# Editing a nanobody against mitochondrial fission process protein 1

The target is mitochondrial fission process protein 1 from Biomphalaria.

Target sequence: MDGFRIFPVRHIGHTWAINEALIEIILPEHINFCYVVTGIYVVSHAVWNGFRAPENGIIRIADTFLFDGFASVILPTLLTSSVYRLSRRAFQGIAPRTFSVYFSTGLTMLALFSLCDYIDEFVDSILDVTVRTAMAVTETVV

Starting nanobody, numbered sequentially along the chain: QVQLQESGGGLVQAGGSLRLSCAASGNPRDYRIIGWYRQAPGKEREFVAAIARYGYTLYADSVKGRFTISRDNAKNTVYLQMNSLKPEDTAVYYCASYYYYYWGQGTQVTVSS

In silico complex, binder last:
Amino acid sequence: MDGFRIFPVRHIGHTWAINEALIEIILPEHINFCYVVTGIYVVSHAVWNGFRAPENGIIRIADTFLFDGFASVILPTLLTSSVYRLSRRAFQGIAPRTFSVYFSTGLTMLALFSLCDYIDEFVDSILDVTVRTAMAVTETVV
Amino acid sequence: QVQLQESGGGLVQAGGSLRLSCAASGNPRDYRIIGWYRQAPGKEREFVAAIARYGYTLYADSVKGRFTISRDNAKNTVYLQMNSLKPEDTAVYYCASYYYYYWGQGTQVTVSS
């Protein structure tokens, strides 16, 4: 069982994406902290999976980096950045800034946590039919 | 603990059919890709077929059209239907999981002429 991918530890990996939802609330110095936390999660997850692999630990490390790169950082960050920007644009000139910021943050967080499991499965499915299948075929000569 | 158990091997005449089963224990997330490999005496182990969790399949050219791999996610079991068997298909057949590189104990398939 991969303990990094279960609740609540999985959401430490979403720290970067959460930062995008909180972008107008967070102090600039705390932005670097969010990147460091995400980096620690990704590296720790990859190293842990590499040590758990009975063979080809390096391949398992690479696979974990690919998964977290897309499923923890790239896709969730695109989601939260897009939802936040669109929500803020929708309230432009209509509502006070304070309301618009907190509502947009809340909507973006709701979107992230509602869709994160679907994002994880999407990335797994793509990796299953591409990288992971190609690696399975290359195991023919042992 | 991850475990793979093969069954269904045996003796069959050329042109016959046989169905192998690979029962996986543990978390289905750990068995996203399961493959079948075979090893004839004195030869290197070769790839036969693989199936991903959502049904994507891949076959070696030597078995394409004759063998069919399938998966029952509810039973966490992968099947290899072998039709039109030839004596050169005689080997020990192993199932294996890509992520953990676990191999089953193997099941002997013997095709007589």

All structures and binding outcomes here are computed predictions, not measurements.

## Mutant 1: R29H, D30P, I33T, Y56L

In the binder's CDR1, R29 sits near the like-charged target R5, D30 grazes target M1, and I33 rests on target D128 and R132. In CDR2, Y56 covers target V129 and T133.

The predicted binding call is a loss, so the starting design stays. The mutant has no reliable pose, and no single edit can be blamed.

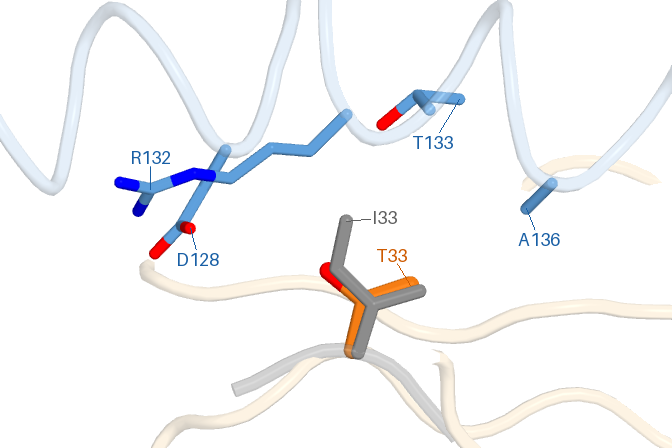
I33T, overlaid on the earlier pose beside target D128 and R132, with the old side chain gray, the new orange and target residues blue. These views use one predicted model apiece and draw its polar contacts as dashes; the text follows the consensus of the predictions, so the two can differ.

## Mutant 2: Y54R, Y100F, Y101E

The binder's Y54, in CDR2, hydrogen-bonds to target E121 and lies against S125. Its CDR3 tyrosines only skim the target, Y100 near P54 and R60, Y101 near E55 and I59.

This mutant's modelled hold is firmer, and it becomes the running best. E101 forms a salt bridge with target R60 and leans on P54, F100 meets target E139, and R54 just brushes target S125. The new charge pair may help, though the edits share the credit.

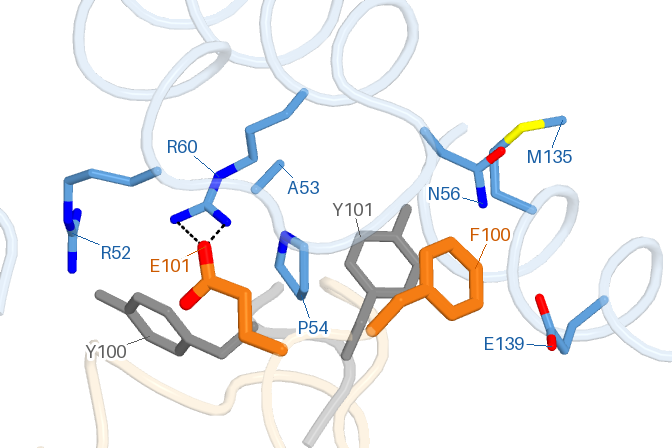
Y101E and Y100F near target P54, R60 and E139, with the old binder overlaid on the new pose.

## Mutant 3: Y56K, F100Y, E101F

These edits replace the CDR2 ring over target V129 and T133, the CDR3 ring against target E139, and the glutamate paired with target R60.

The running best is predicted to remain much the better binder. No dependable pose emerges. Phenylalanine cannot make a salt bridge, and lysine may suit the valine surface poorly.

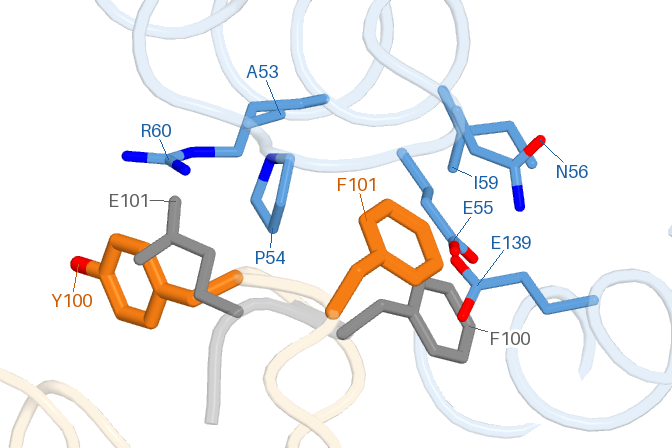
E101F and F100Y near target P54, R60 and E139.

## Mutant 4: Y56R, Y98L, Y99R

Alongside Y56, two CDR3 tyrosines change. Y98 lies against target R132, while Y99 contacts target R60 and hydrogen-bonds to D63.

The edits render the binder far less potent in the prediction, and its placement is uncertain. Three rings go at once, and an arginine at 99 might be repelled by target R60.

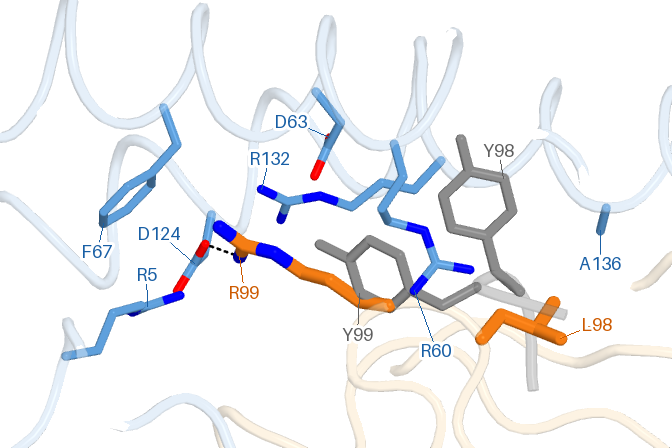
Y99R and Y98L near target R60, D63 and R132.

## Mutant 5: R32Y

The binder's R32, in CDR1, forms salt bridges with target E121, D124 and D128, although target R132 is also close.

The model estimates that R32Y sharply diminishes binding, leaving no trustworthy pose. A neutral ring probably cannot replace a positive charge among these carboxylates.

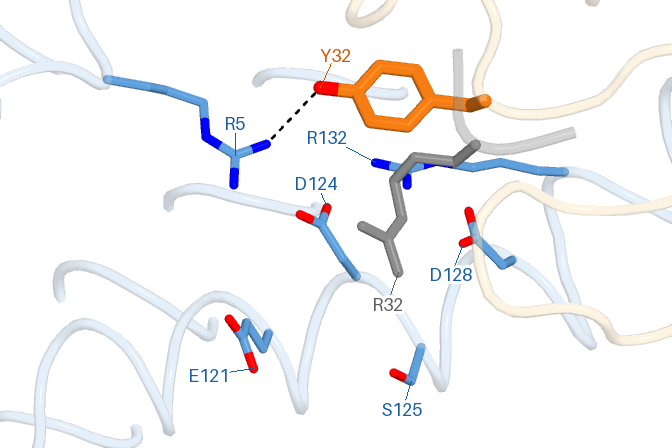
R32Y beside target E121, D124 and D128.

## Mutant 6: D30A

This edit trims the CDR1 aspartate that only grazes target M1.

The predicted call is a loss. A30 makes no lasting contact with the target, but so faint an original contact hardly explains the drop. Aspartate may help shape the loop.

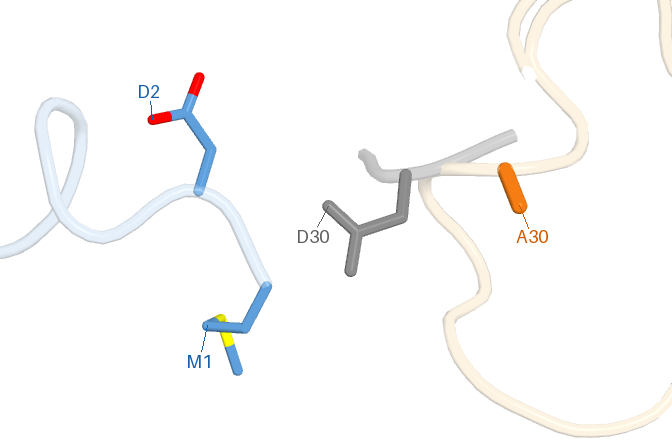
D30A near target M1 and D2.

## Mutant 7: D30H, I33Q, Y98W, E101I

In CDR1, D30 is peripheral and I33 rests on target D128, R132 and T133. In CDR3, Y98 contacts target R132 and E101 pairs with target R60.

Against the running best, the modelled hold is much looser, with no settled pose. Losing D30 and the charge pair could both contribute, as could crowding by tryptophan.

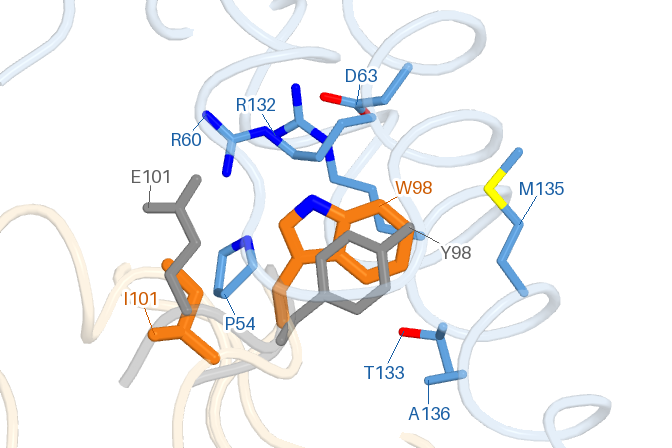
Y98W and E101I near target R60 and R132.

## Mutant 8: R32E

This edit reverses the charge of the CDR1 arginine facing target E121, D124 and D128.

The running best is expected to bind far better, and the mutant cannot be placed with confidence. Glutamate is probably repelled by the acidic patch, whatever attraction target R132 offers.

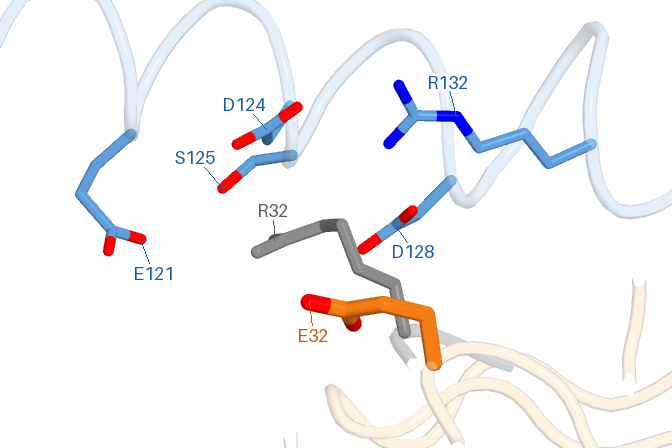
R32E beside target E121, D124, D128 and R132.

## Mutant 9: F100P

The binder's F100, in CDR3, lies against target E139.

Proline leaves predicted potency about the same, and the running best keeps F100. P100 still meets target E139, suggesting that this contact needs no aromatic ring.

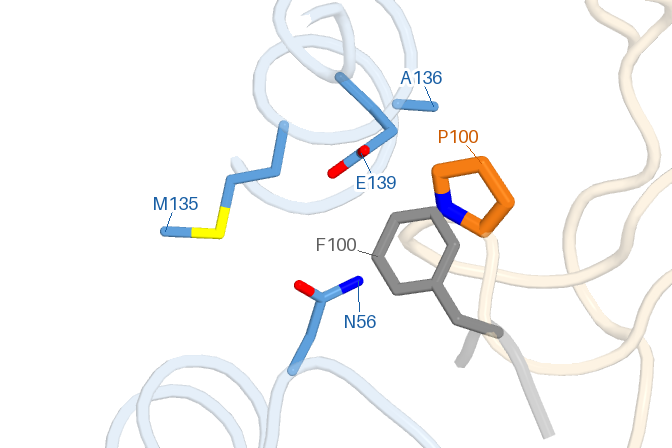
F100P near target M135, A136 and E139.

## Mutant 10: Y98S

This edit removes the CDR3 ring that rests on target R132.

The model estimates essentially no change in binding, so Y98 stays. S98 contacts target A136 instead, and the binder's E101 loses its salt bridge with target R60. Neither ring nor bridge appears indispensable here.

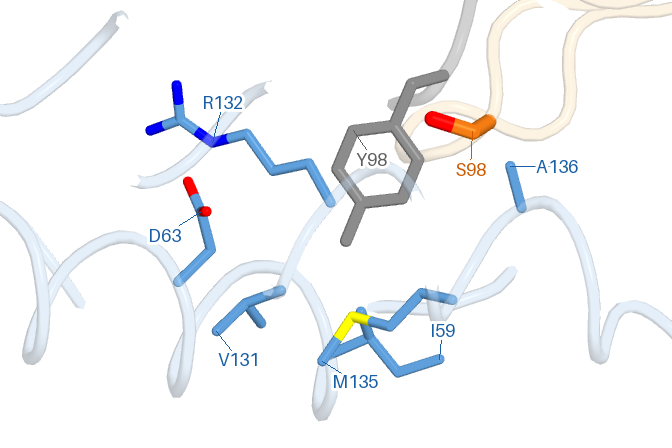
Y98S near target R132, M135 and A136.

## Mutant 11: A52Y, Y99K, F100L

The binder's A52, in CDR2, lightly touches target D128. In CDR3, Y99 engages target R60 and D63, and F100 meets target E139.

The predicted call is a heavy loss, without a credible pose. Tyrosine may be too bulky at 52, and lysine at 99 would bring positive charge toward target R60.

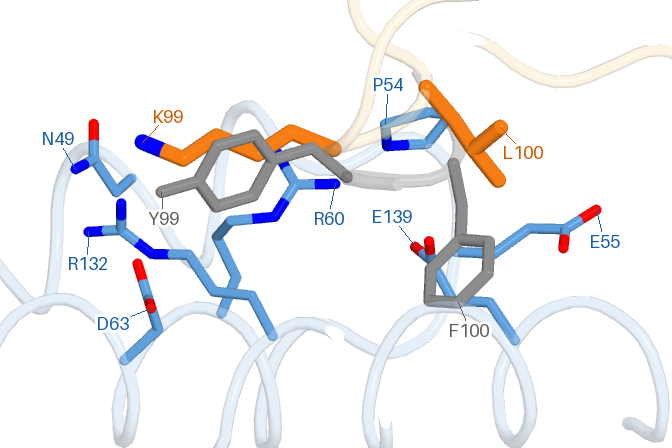
Y99K and F100L near target R60, D63 and E139.

## Mutant 12: R32F, R53Y, Y56M

The binder's R32 bridges to the acidic patch, and its CDR2 neighbour R53 also pairs with target E121. Y56 covers target V129 and T133.

The modelled hold is far looser and the pose unresolved. Given the single edits at 32, losing that arginine could be enough, so this says little about the other two changes.

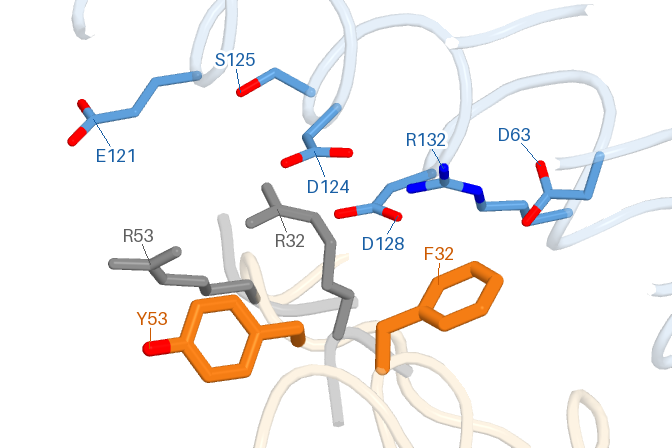
R32F and R53Y near target E121, D124 and D128.

## Mutant 13: D30E, R32L, I33Y, Y56E

Three edits fall in CDR1: D30 near target M1, R32 at the acidic patch, and I33 on target D128, R132 and T133. The fourth replaces the CDR2 ring over target V129.

The running best is predicted to stay well ahead. No convincing pose is found, plausibly because leucine cannot make R32's salt bridges.

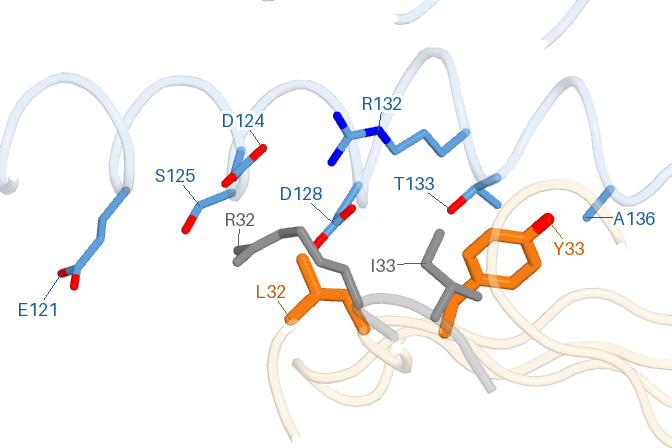
R32L and I33Y near target D124, D128 and R132.

## Mutant 14: I33G, Y99F, F100W

I33G strips the CDR1 side chain from target D128, R132 and T133. In CDR3, Y99F removes the hydroxyl from a residue hydrogen-bonded to target D63, and F100W enlarges the ring against target E139.

Together they make the binder much less potent in the model. With no reliable pose, the effects of lost contacts and added bulk cannot be separated.

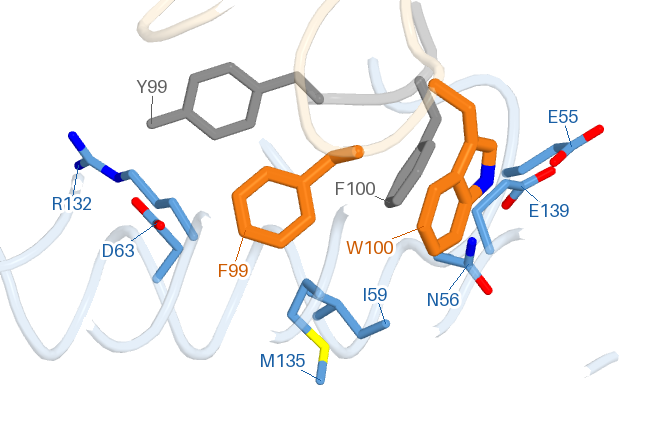
Y99F and F100W, overlaid on the earlier pose near target D63, R132 and E139.

## Mutant 15: D30Y, Y98M, Y99Q

The CDR1 aspartate near target M1 becomes aromatic, while the CDR3 rings on target R132, R60 and D63 become flexible chains.

The model estimates greatly diminished binding and gives no firm placement. Replacing D30 may cost something, and glutamine may cover the target less well than tyrosine.

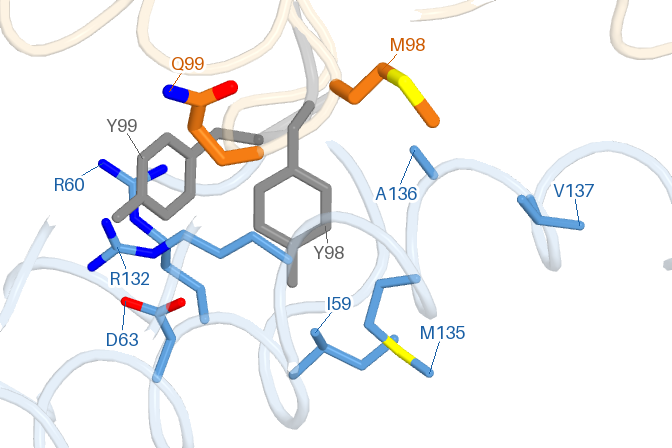
Y99Q and Y98M, overlaid on the earlier pose near target R60, D63 and R132.

## Mutant 16: L58V

The binder's L58, in CDR2, sits against target T133 and V137.

The predicted call is a gain, and L58V joins the running best. Valine keeps both contacts, and the binder's framework R45 now reaches target V142. The shorter side chain may let the surfaces settle together more snugly.

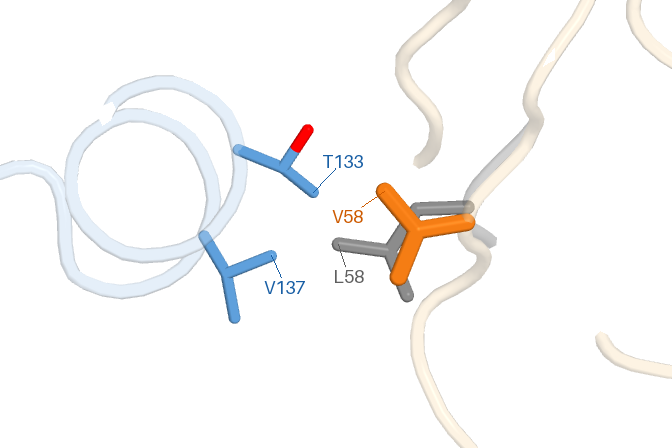
L58V against target T133 and V137.

## Mutant 17: R32P, Y56L, Y98A, F100T

The binder's R32 and Y56 still engage the acidic patch and target V129, respectively. In CDR3, Y98 now lies on target R132 and M135, and F100 on target V141.

The modelled hold is much weaker than the running best's, with no assured pose. Proline removes the charge at 32 and constrains the backbone, a likely cause among several.

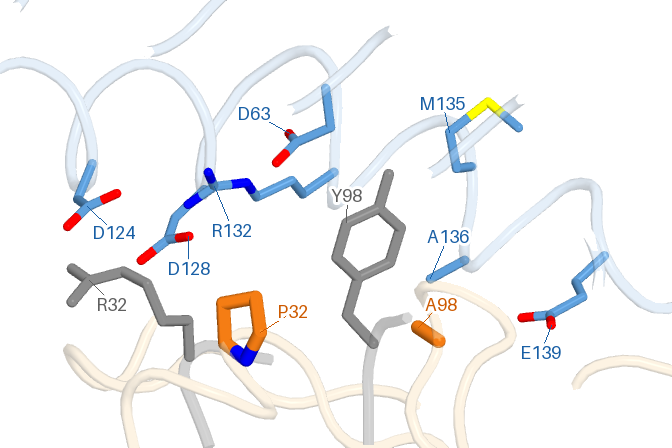
R32P and Y98A near target D124, D128, R132 and M135.

## Mutant 18: R29L, I33G, R53Y, Y99L

In CDR1, R29 has no persistent target contact, and I33 rests on target D128 and R132. CDR2's R53 pairs with target E121. CDR3's Y99 contacts target R60 and hydrogen-bonds to D63 and R132.

The running best is predicted to be outperformed, so all four edits are kept. L99 lies against target R60, D63 and R132 without those hydrogen bonds. L29 and Y53 only brush target E121, Y53 also D128, and G33 makes no stable contact. The binder's R45 leaves target V142, but Y98 gains a hydrogen bond to target T133 and contact with A136.

Glycine may make room for Y98 to shift. However, I33G also appeared in mutant 14, so any benefit seems to depend on the accompanying edits.

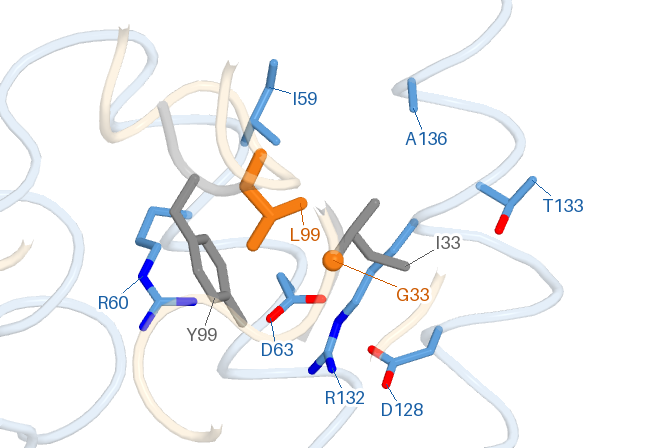
Y99L and I33G near target R60, D63, D128 and R132.

## What the target favors

Mutant 18 is the overall best, carrying R29L, I33G, R53Y, Y54R, L58V, Y99L, Y100F and Y101E. It is predicted to bind far better than the start, with moderate confidence in its interface.

Final sequence: QVQLQESGGGLVQAGGSLRLSCAASGNPLDYRGIGWYRQAPGKEREFVAAIAYRGYTVYADSVKGRFTISRDNAKNTVYLQMNSLKPEDTAVYYCASYLFEYWGQGTQVTVSS

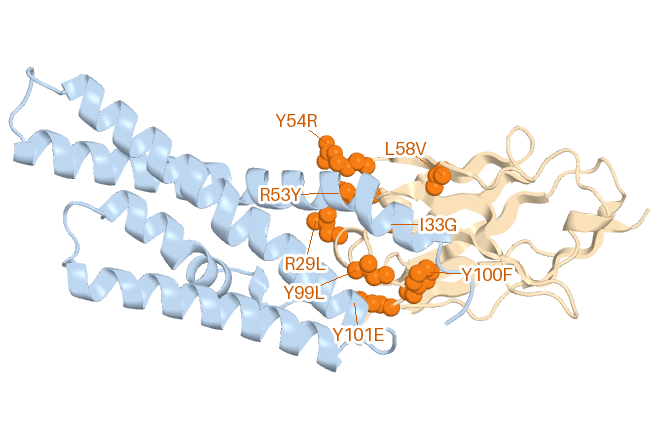
The final complex, with the target pale blue, the binder pale orange and side chains changed from the start as orange spheres.

The predictions most clearly favor arginine at binder position 32, facing target E121, D124 and D128. In the final model, the binder's R54 also pairs with that E121.

Along the same target helix, they favor nonpolar cover: binder Y56 on target V129, the compact V58 on target T133 and V137, and framework F47 on target A136 and V137. Framework Y37 hydrogen-bonds to the backbone of that A136.

In CDR3, the favored design sets Y98 against target R132 and T133, with hydrophobic L99 and acidic E101 at target R60. Positions 98 and 100 look more forgiving, having accepted serine and proline, respectively, before the later changes.

The predictions argue against neutralizing or reversing R32, and against trimming D30. Replacing Y56 or putting positive charge at 99 also looks unfavorable, though these were tested only alongside other edits.